Biochemist: The target is a hemerythrin family protein from a Rhodocyclaceae bacterium: MSTILEWSPQFELGLGTMDEQHHLQVELINALRVCMGQCIGREELGQLLSSLEQHTEAHFLEEEQLMAQMRYPGLDEHRANHQAFARRVRDTHRRHREGELIEFSTLRLIQGWLVEHLERADRDFGHFAADAERPRGGIARWLRRFG

The starting minibinder has 85 residues: MESYRARVYDGDGRPLFELTDNPEQAYNQLNAMRIVLRIHGKPVDVDELKARYESGDEPDEKLAAVARAVEEMTGLRARVRRRRQ

Backbone model:
């Protein structure tokens, strides 16, 4: 089964900065898959895992801040999901540093979580954000703050 | 407290990689970027990137030097932005 996760237009929320951060996550996960399939060394795998960990944590913080600013009612559930995923990435990186071999099944779980998150949880926020920008008294007021 | 980032984009304007100004992770990030760029058919000389990084004094200068080097080596666009956390 699968190949590199190709970016799909259905992953786009219409929130420029968030969409770019999601694309960066996809690229890092794809790079991890390619490296594991090509038997590239442990150091390179660790460098990619470190980058994924850092980017994921920064992205989730920024997304949660945006949700809070918009008073998104699903923020608490989103934050809990983010924390669980960030823990999985962090634990994977830690185990790799400690000498454990990373299984393809572990990477498949990480990839599957991201796809489901983009297709469901983040899309729900995107719909909320788009409804909040509907013009009744002017131009989309919240989108100007997102970049 | 200042925070800087550099993003590299593909030919369609989609971001491929982002570097932060964390000095403890600098070389790890340059190597991770090398791997991502290679997968996209854009190989870079990571020893040259490290040298360019070290040629700058301040965090924004370091990232700008790397961004320019990536543009020279690959033809892709790279941008440095300031962020406050």
């Amino acid at each position: 089964m699968s190949t590199i996760l190709e970016w799909s237009p259905q992953f786009e929320l219409g929130l420029g900065t968030m969409d770019e951060q999601h694309h960066l996550q996809v690229e890092l996960i794809n790079a991890l898959r390619v490296c594991m399939g090509q038997c590239i060394g442990r150091e390179e795998l660790g460098q990619l895992l470190s980058s994924l960990e850092q980017h994921t944590e920064a992205h989730f913080l920024e997304e949660e801040q945006l949700m809070a600013q918009m008073r998104y009612p699903g923020l608490d559930e989103h934050r809990a999901n983010h924390q669980a995923f960030a823990r999985r990435v962090r634990d994977t990186h830690r185990r790799h540093r400690e000498g454990e071999l990373i299984e393809f099944s572990t990477l498949r779980l990480i990839q599957g979580w991201l796809v489901e998150h983009l297709e469901r949880a983040d899309r729900d926020f995107g719909h909320f954000a788009a409804d909040a920008e509907r013009p009744r008294g002017g131009i989309a007021r919240w989108l100007r703050r997102f970049g | 407290m200042e925070s800087y980032r550099a993003r590299v984009y593909d030919g369609d304007g989609r971001p491929l990689f982002e570097l932060t100004d964390n000095p403890e992770q600098a070389y790890n990030q340059l190597n991770a970027m090398r791997i991502v760029l290679r997968i996209h058919g854009k190989p870079v000389d990571v020893d040259e990137l490290k040298a360019r990084y070290e040629s700058g004094d301040e965090p924004d200068e370091k990232l700008a030097a790397v961004a320019r080097a990536v543009e020279e080596m690959t033809g892709l666009r790279a941008r440095v932005r300031r962020r406050r956390q």

Where do they meet?

Structural biologist: On a helical face of the target, where Leu24, Leu28, Ala31, Val34 and Leu48 lie among polar residues such as Glu20, His23, Glu27 and Glu44. The binder covers it with two strands, a helix and loops. All structures and binding changes here are computed, not measured.

Biochemist: What does p.Arg14Glu do to the binder?

Structural biologist: It is predicted to weaken binding greatly. The binder's loop arginine rests against target His23, whereas the glutamate design cannot be placed reliably. Reversing the charge may be costly near so acidic a surface.

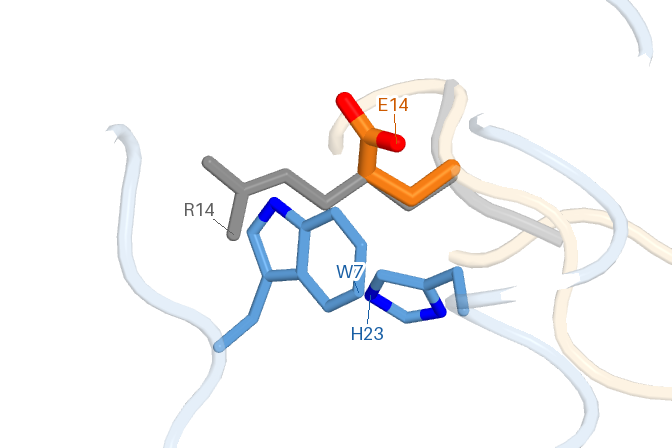
The p.Arg14Glu design overlaid on the parent pose, with the old side chain gray, the new one orange, and target Trp7 and His23 blue. Dashes in these pictures mark polar contacts in a single prediction; only those that persist from model to model count as bonds in the text.

Biochemist: And p.Ala6Leu?

Structural biologist: Predicted binding strengthens greatly, and this becomes the parent sequence. Neither side chain at this first-strand position keeps contact with the target, but binder Asn28 gains a hydrogen bond to the backbone of target Gln47. Leucine may help indirectly by filling out the binder's core.

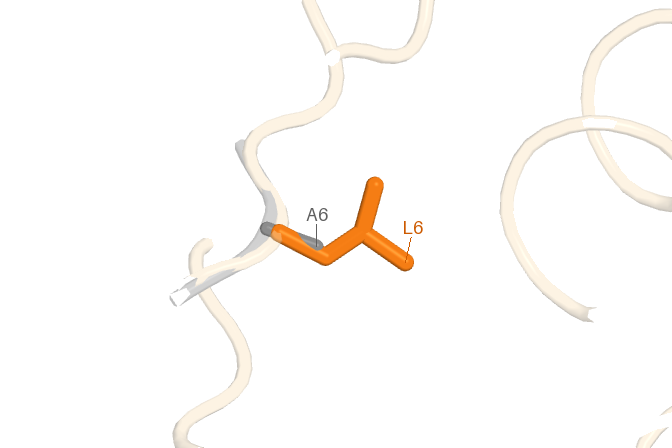
The p.Ala6Leu substitution, with no target residue near enough to draw.

Biochemist: What about p.Leu19Ala?

Structural biologist: It is predicted to weaken binding sharply. This second-strand position has no stable target contact either way, yet binder Asn28 loses its new hydrogen bond. Removing hydrophobic bulk perhaps loosens the fold supporting the interface.

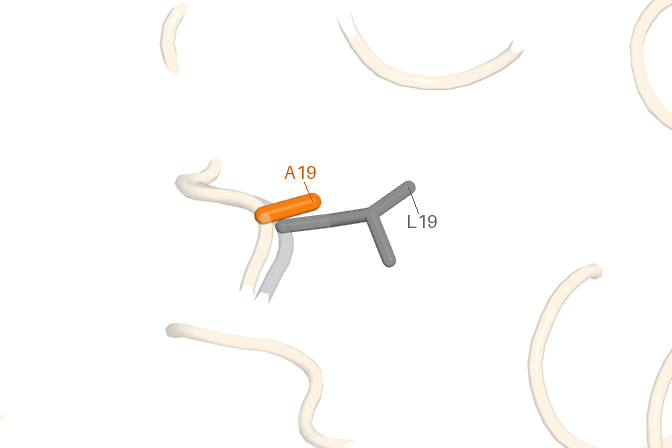
The p.Leu19Ala substitution, with no target residue nearby.

Biochemist: How does p.Ala26Leu + p.Arg84Pro fare?

Structural biologist: The pair is predicted to strengthen binding and joins the parent sequence. Binder position 26, in the first helix, still makes no lasting target contact, while the loop proline grazes target Glu62, which the arginine it replaces does not hold. Binder Arg7 gains packing against target Leu24, and binder Tyr9 a hydrogen bond to target Glu20. The binder gives up the Asn28 hydrogen bond and Arg83's salt bridge to target Glu62. Neither substitution can be credited alone.

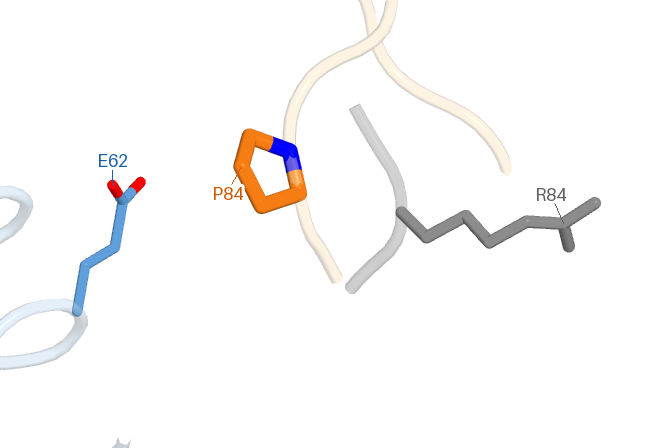
The p.Arg84Pro substitution beside target Glu62, with the old binder overlaid on the new pose.

Biochemist: What happens with p.Arg7Gln + p.Ile39Thr?

Structural biologist: Binding is predicted to weaken greatly. In the parent sequence, Arg7 forms a salt bridge with target Glu20, and the helix's Ile39 covers target Ala31 and Val34. The new design has no dependable placement, which could reflect the lost charge, the lost hydrophobic surface or both.

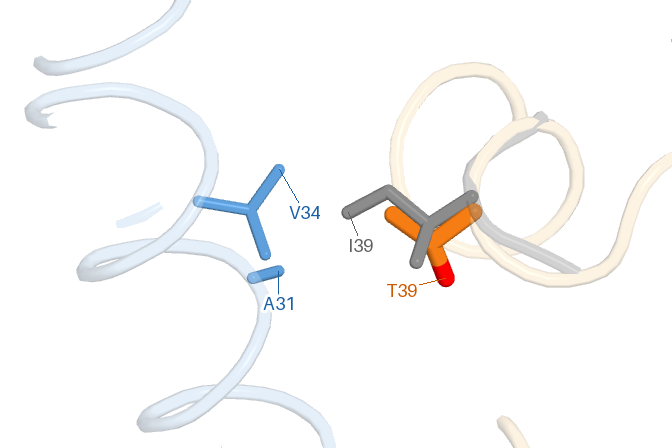
The p.Ile39Thr substitution on the parent pose, with target Ala31 and Val34.

Biochemist: And p.Gln25Ser?

Structural biologist: Modelled binding weakens markedly. Binder Gln25, in a loop, hydrogen-bonds to target Ser50 in the starting design and to target Gln54 in the parent sequence. Serine is probably too short to bridge that gap, and the binder's placement becomes uncertain.

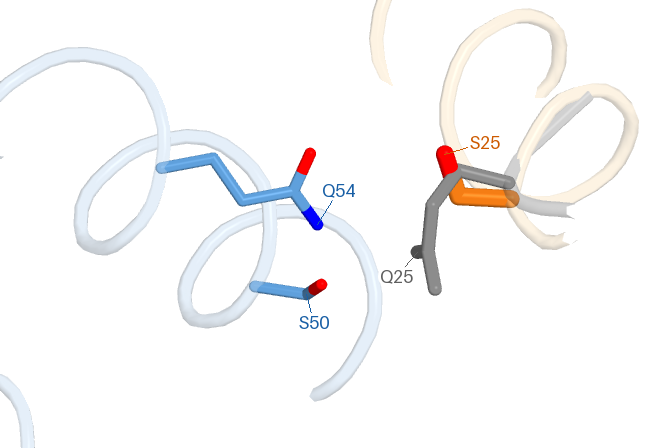
The p.Gln25Ser substitution on the parent pose, with target Ser50 and Gln54.

Biochemist: What comes of p.Ala32Glu + p.Pro84Ala?

Structural biologist: The combination is predicted to weaken binding severely. Ala32 on the binder's helix lightly meets target Gln47, Leu48 and Ser51, and binder Pro84 skims target Glu62. No convincing complex emerges once both change. Glutamate may crowd a tight spot, though losing proline could also matter.

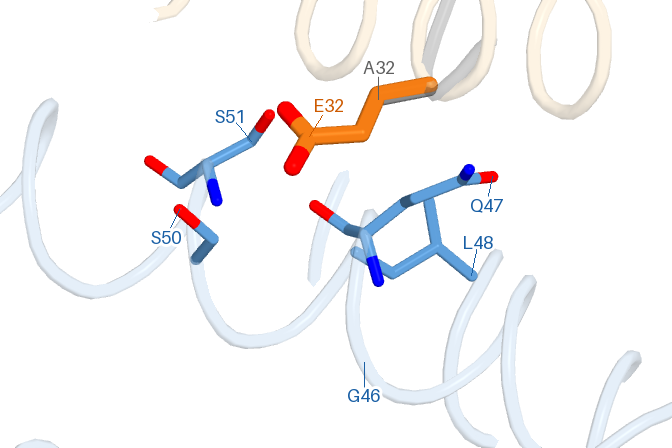
The p.Ala32Glu substitution on the parent pose, near target Gln47, Leu48 and Ser51.

Biochemist: How about p.Phe17Val + p.Asn28Ser?

Structural biologist: Expected binding is far weaker. Phe17 on the binder's second strand lies against target Leu28 and Ser51, whereas valine only brushes target Leu24. Binder Asn28 has glancing contacts with target Gln47 and Ser50, and serine retains just the former. The missing ring is a plausible cause, but the effects are mixed together.

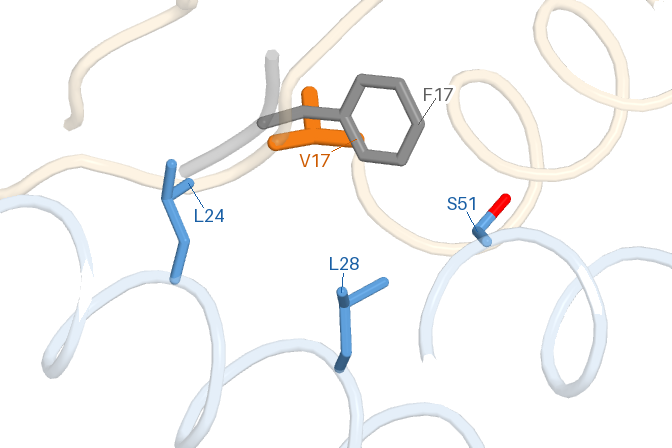
The p.Phe17Val substitution with target Leu24, Leu28 and Ser51.

Biochemist: And p.Phe17Leu alone?

Structural biologist: It is predicted to weaken binding. Leucine also trades the packing against target Leu28 and Ser51 for a faint touch on Leu24, although binder Tyr27 gains a hydrogen bond to target Glu43. Hydrophobicity alone seems insufficient without the ring's reach and shape.

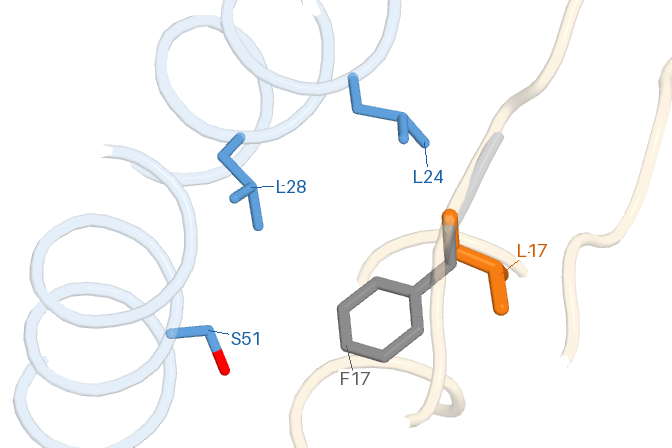
The p.Phe17Leu substitution with target Leu24, Leu28 and Ser51.

Biochemist: What does p.Tyr9Leu do?

Structural biologist: Predicted binding weakens steeply. On the binder's first strand, tyrosine both leans on target Glu20 and hydrogen-bonds to it. Leucine, shorter and lacking a hydroxyl, holds no contact, and binder Arg7 leaves target Leu24. The two strand neighbours may support each other.

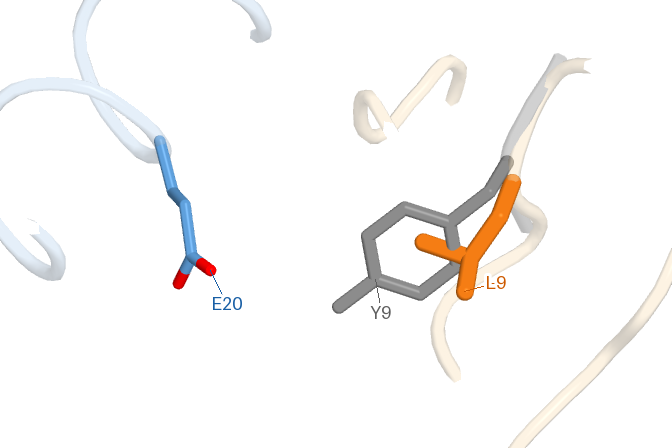
The p.Tyr9Leu substitution with target Glu20.

Biochemist: What about p.Arg14Tyr + p.Ile35Phe?

Structural biologist: This design is predicted to weaken binding greatly. Tyrosine loses the arginine's contact with target His23. On the binder's helix, Ile35 sits against target Glu44 and Leu48, while phenylalanine meets target Ala31 and Leu48. The binder shifts, losing the hydrogen bonds from its Tyr9 and Gln25 and the packing from its Arg7. The larger ring may displace it, but either substitution could be responsible.

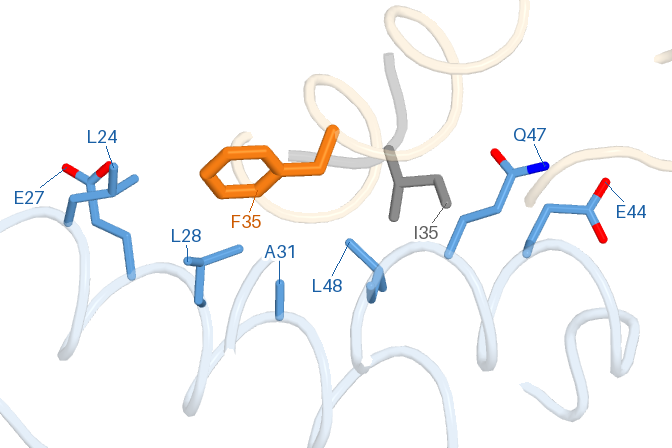
The p.Ile35Phe substitution among target residues including Ala31, Glu44 and Leu48.

Biochemist: And p.Glu18Lys?

Structural biologist: Binding is expected to weaken. Both side chains rest on target Leu24 from the binder's second strand. However, binder Arg7 loses its own Leu24 contact, and binder Tyr9 its bond to target Glu20. Lysine might repel that arginine on the neighbouring strand, so an acidic target need not welcome every positive charge.

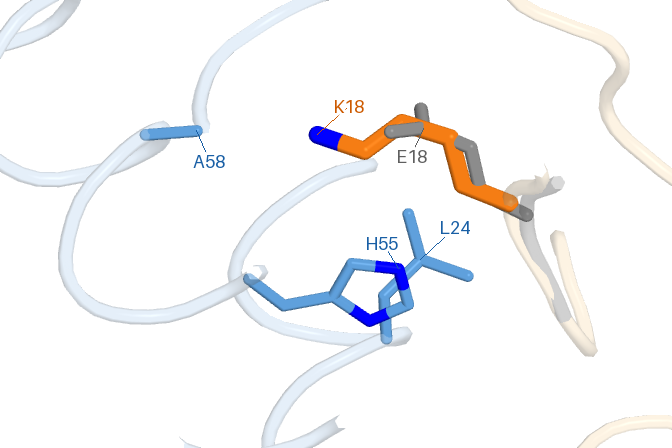
The p.Glu18Lys substitution with target Leu24, His55 and Ala58.

Biochemist: How does p.Ala32Arg fare?

Structural biologist: It is predicted to weaken binding drastically. Alanine's light contacts with target Gln47, Leu48 and Ser51 give way to a complex too uncertain to interpret. With both charges now tried here, limited room seems a likelier explanation than the sign of the charge.

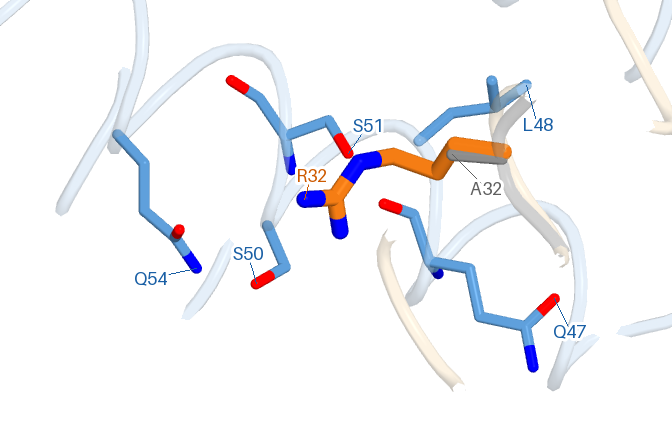
The p.Ala32Arg substitution on the parent pose, near target Gln47, Leu48 and Ser51.

Biochemist: What does p.Arg14Glu do in the current parent sequence?

Structural biologist: Again, predicted binding weakens greatly. Arginine lies against target His23, and glutamate leaves no trustworthy binding arrangement. The substitutions carried forward apparently cannot offset this reversal.

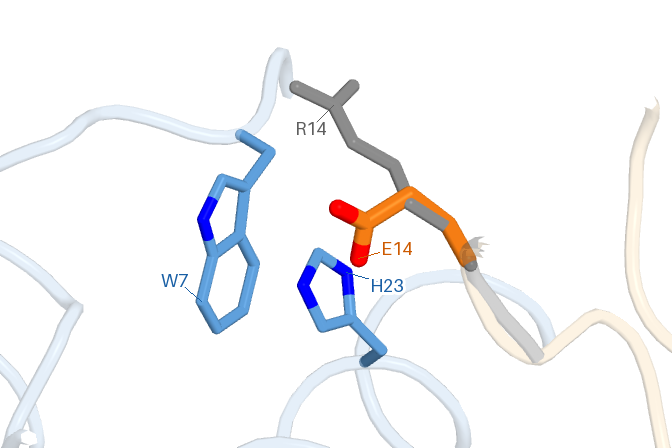
The p.Arg14Glu substitution on the current parent pose, with target Trp7 and His23.

Biochemist: And p.Leu16Phe?

Structural biologist: That is predicted to weaken binding. Either second-strand side chain contacts target Glu27. Binder Pro15 exchanges its packing against target His23 for a backbone hydrogen bond, and binder Tyr9 loses its bond to target Glu20. The extra bulk may nudge this edge out of alignment.

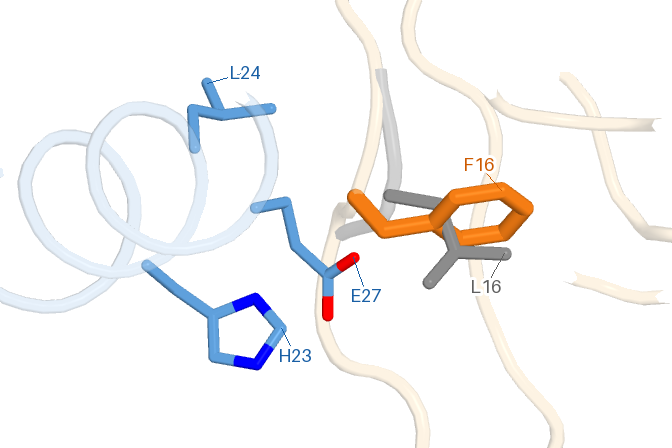
The p.Leu16Phe substitution with target His23, Leu24 and Glu27.

Biochemist: What about p.Leu16Ile + p.Ala32Tyr?

Structural biologist: Computed binding is much weaker. Isoleucine keeps the contact with target Glu27, and tyrosine presses against target Leu28, Leu48 and Ser51, where alanine makes little contact. Binder Ile35, Val36 and Ile39 gain contacts with target Ala31, Glu27 and Asn30, respectively. Yet binder Phe17 loses target Leu28, and the binder's Arg7 packing and Tyr9 hydrogen bond disappear. New helix contacts may come at the strands' expense, though neither substitution is isolated.

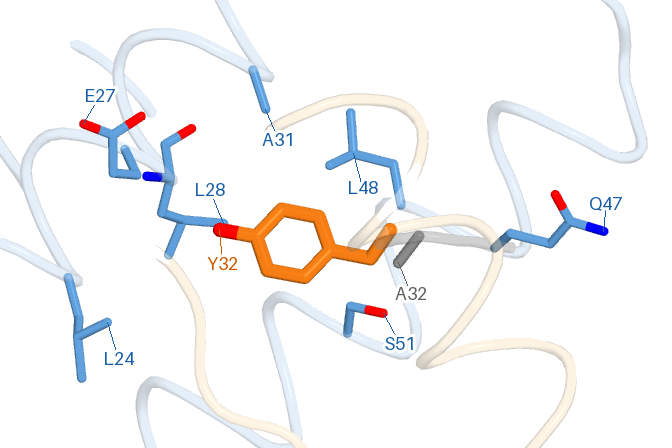
The p.Ala32Tyr substitution among target residues including Leu28, Leu48 and Ser51.

Biochemist: Which design is best overall?

Structural biologist: The one carrying p.Ala6Leu + p.Ala26Leu + p.Arg84Pro, predicted to bind far more strongly than the start: MESYRLRVYDGDGRPLFELTDNPEQLYNQLNAMRIVLRIHGKPVDVDELKARYESGDEPDEKLAAVARAVEEMTGLRARVRRRPQ

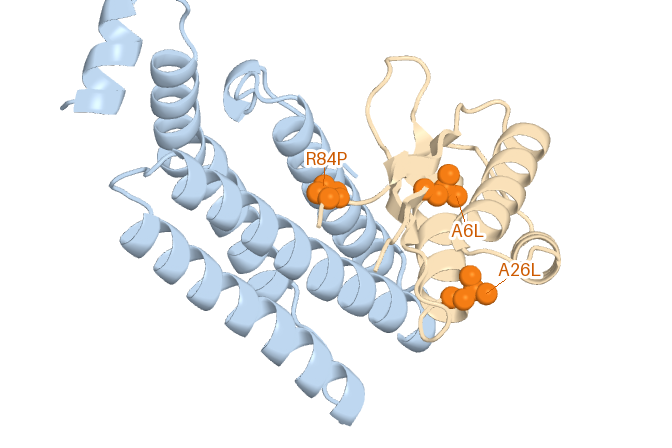
The final complex, with the target pale blue, the binder pale orange and the substituted side chains as orange spheres.

Biochemist: So what does this target want from a binder?

Structural biologist: The predictions favor a hydrophobic centre, with the binder's aromatic Phe17 on target Leu28, and its aliphatic Ile35 and Ile39 on target Leu48, Ala31 and Val34. Around that, they favor long polar side chains: binder Arg7 and Tyr9 at target Glu20, binder Arg14 at target His23, and binder Gln25 at target Gln54. Binder Arg34 and His40 pair with target Glu44 and Glu27, although no design tests them.

Within the binder, they favor a small residue at 32, leucine at 16, glutamate at 18, and leucines behind the interface at 6 and 19, with Leu26 and Pro84 supported only together. They disfavor reversing the charge at 14 or 18, shortening 9, 17 or 25, and adding interface bulk that gains contacts while disturbing those around target Glu20 and Leu24.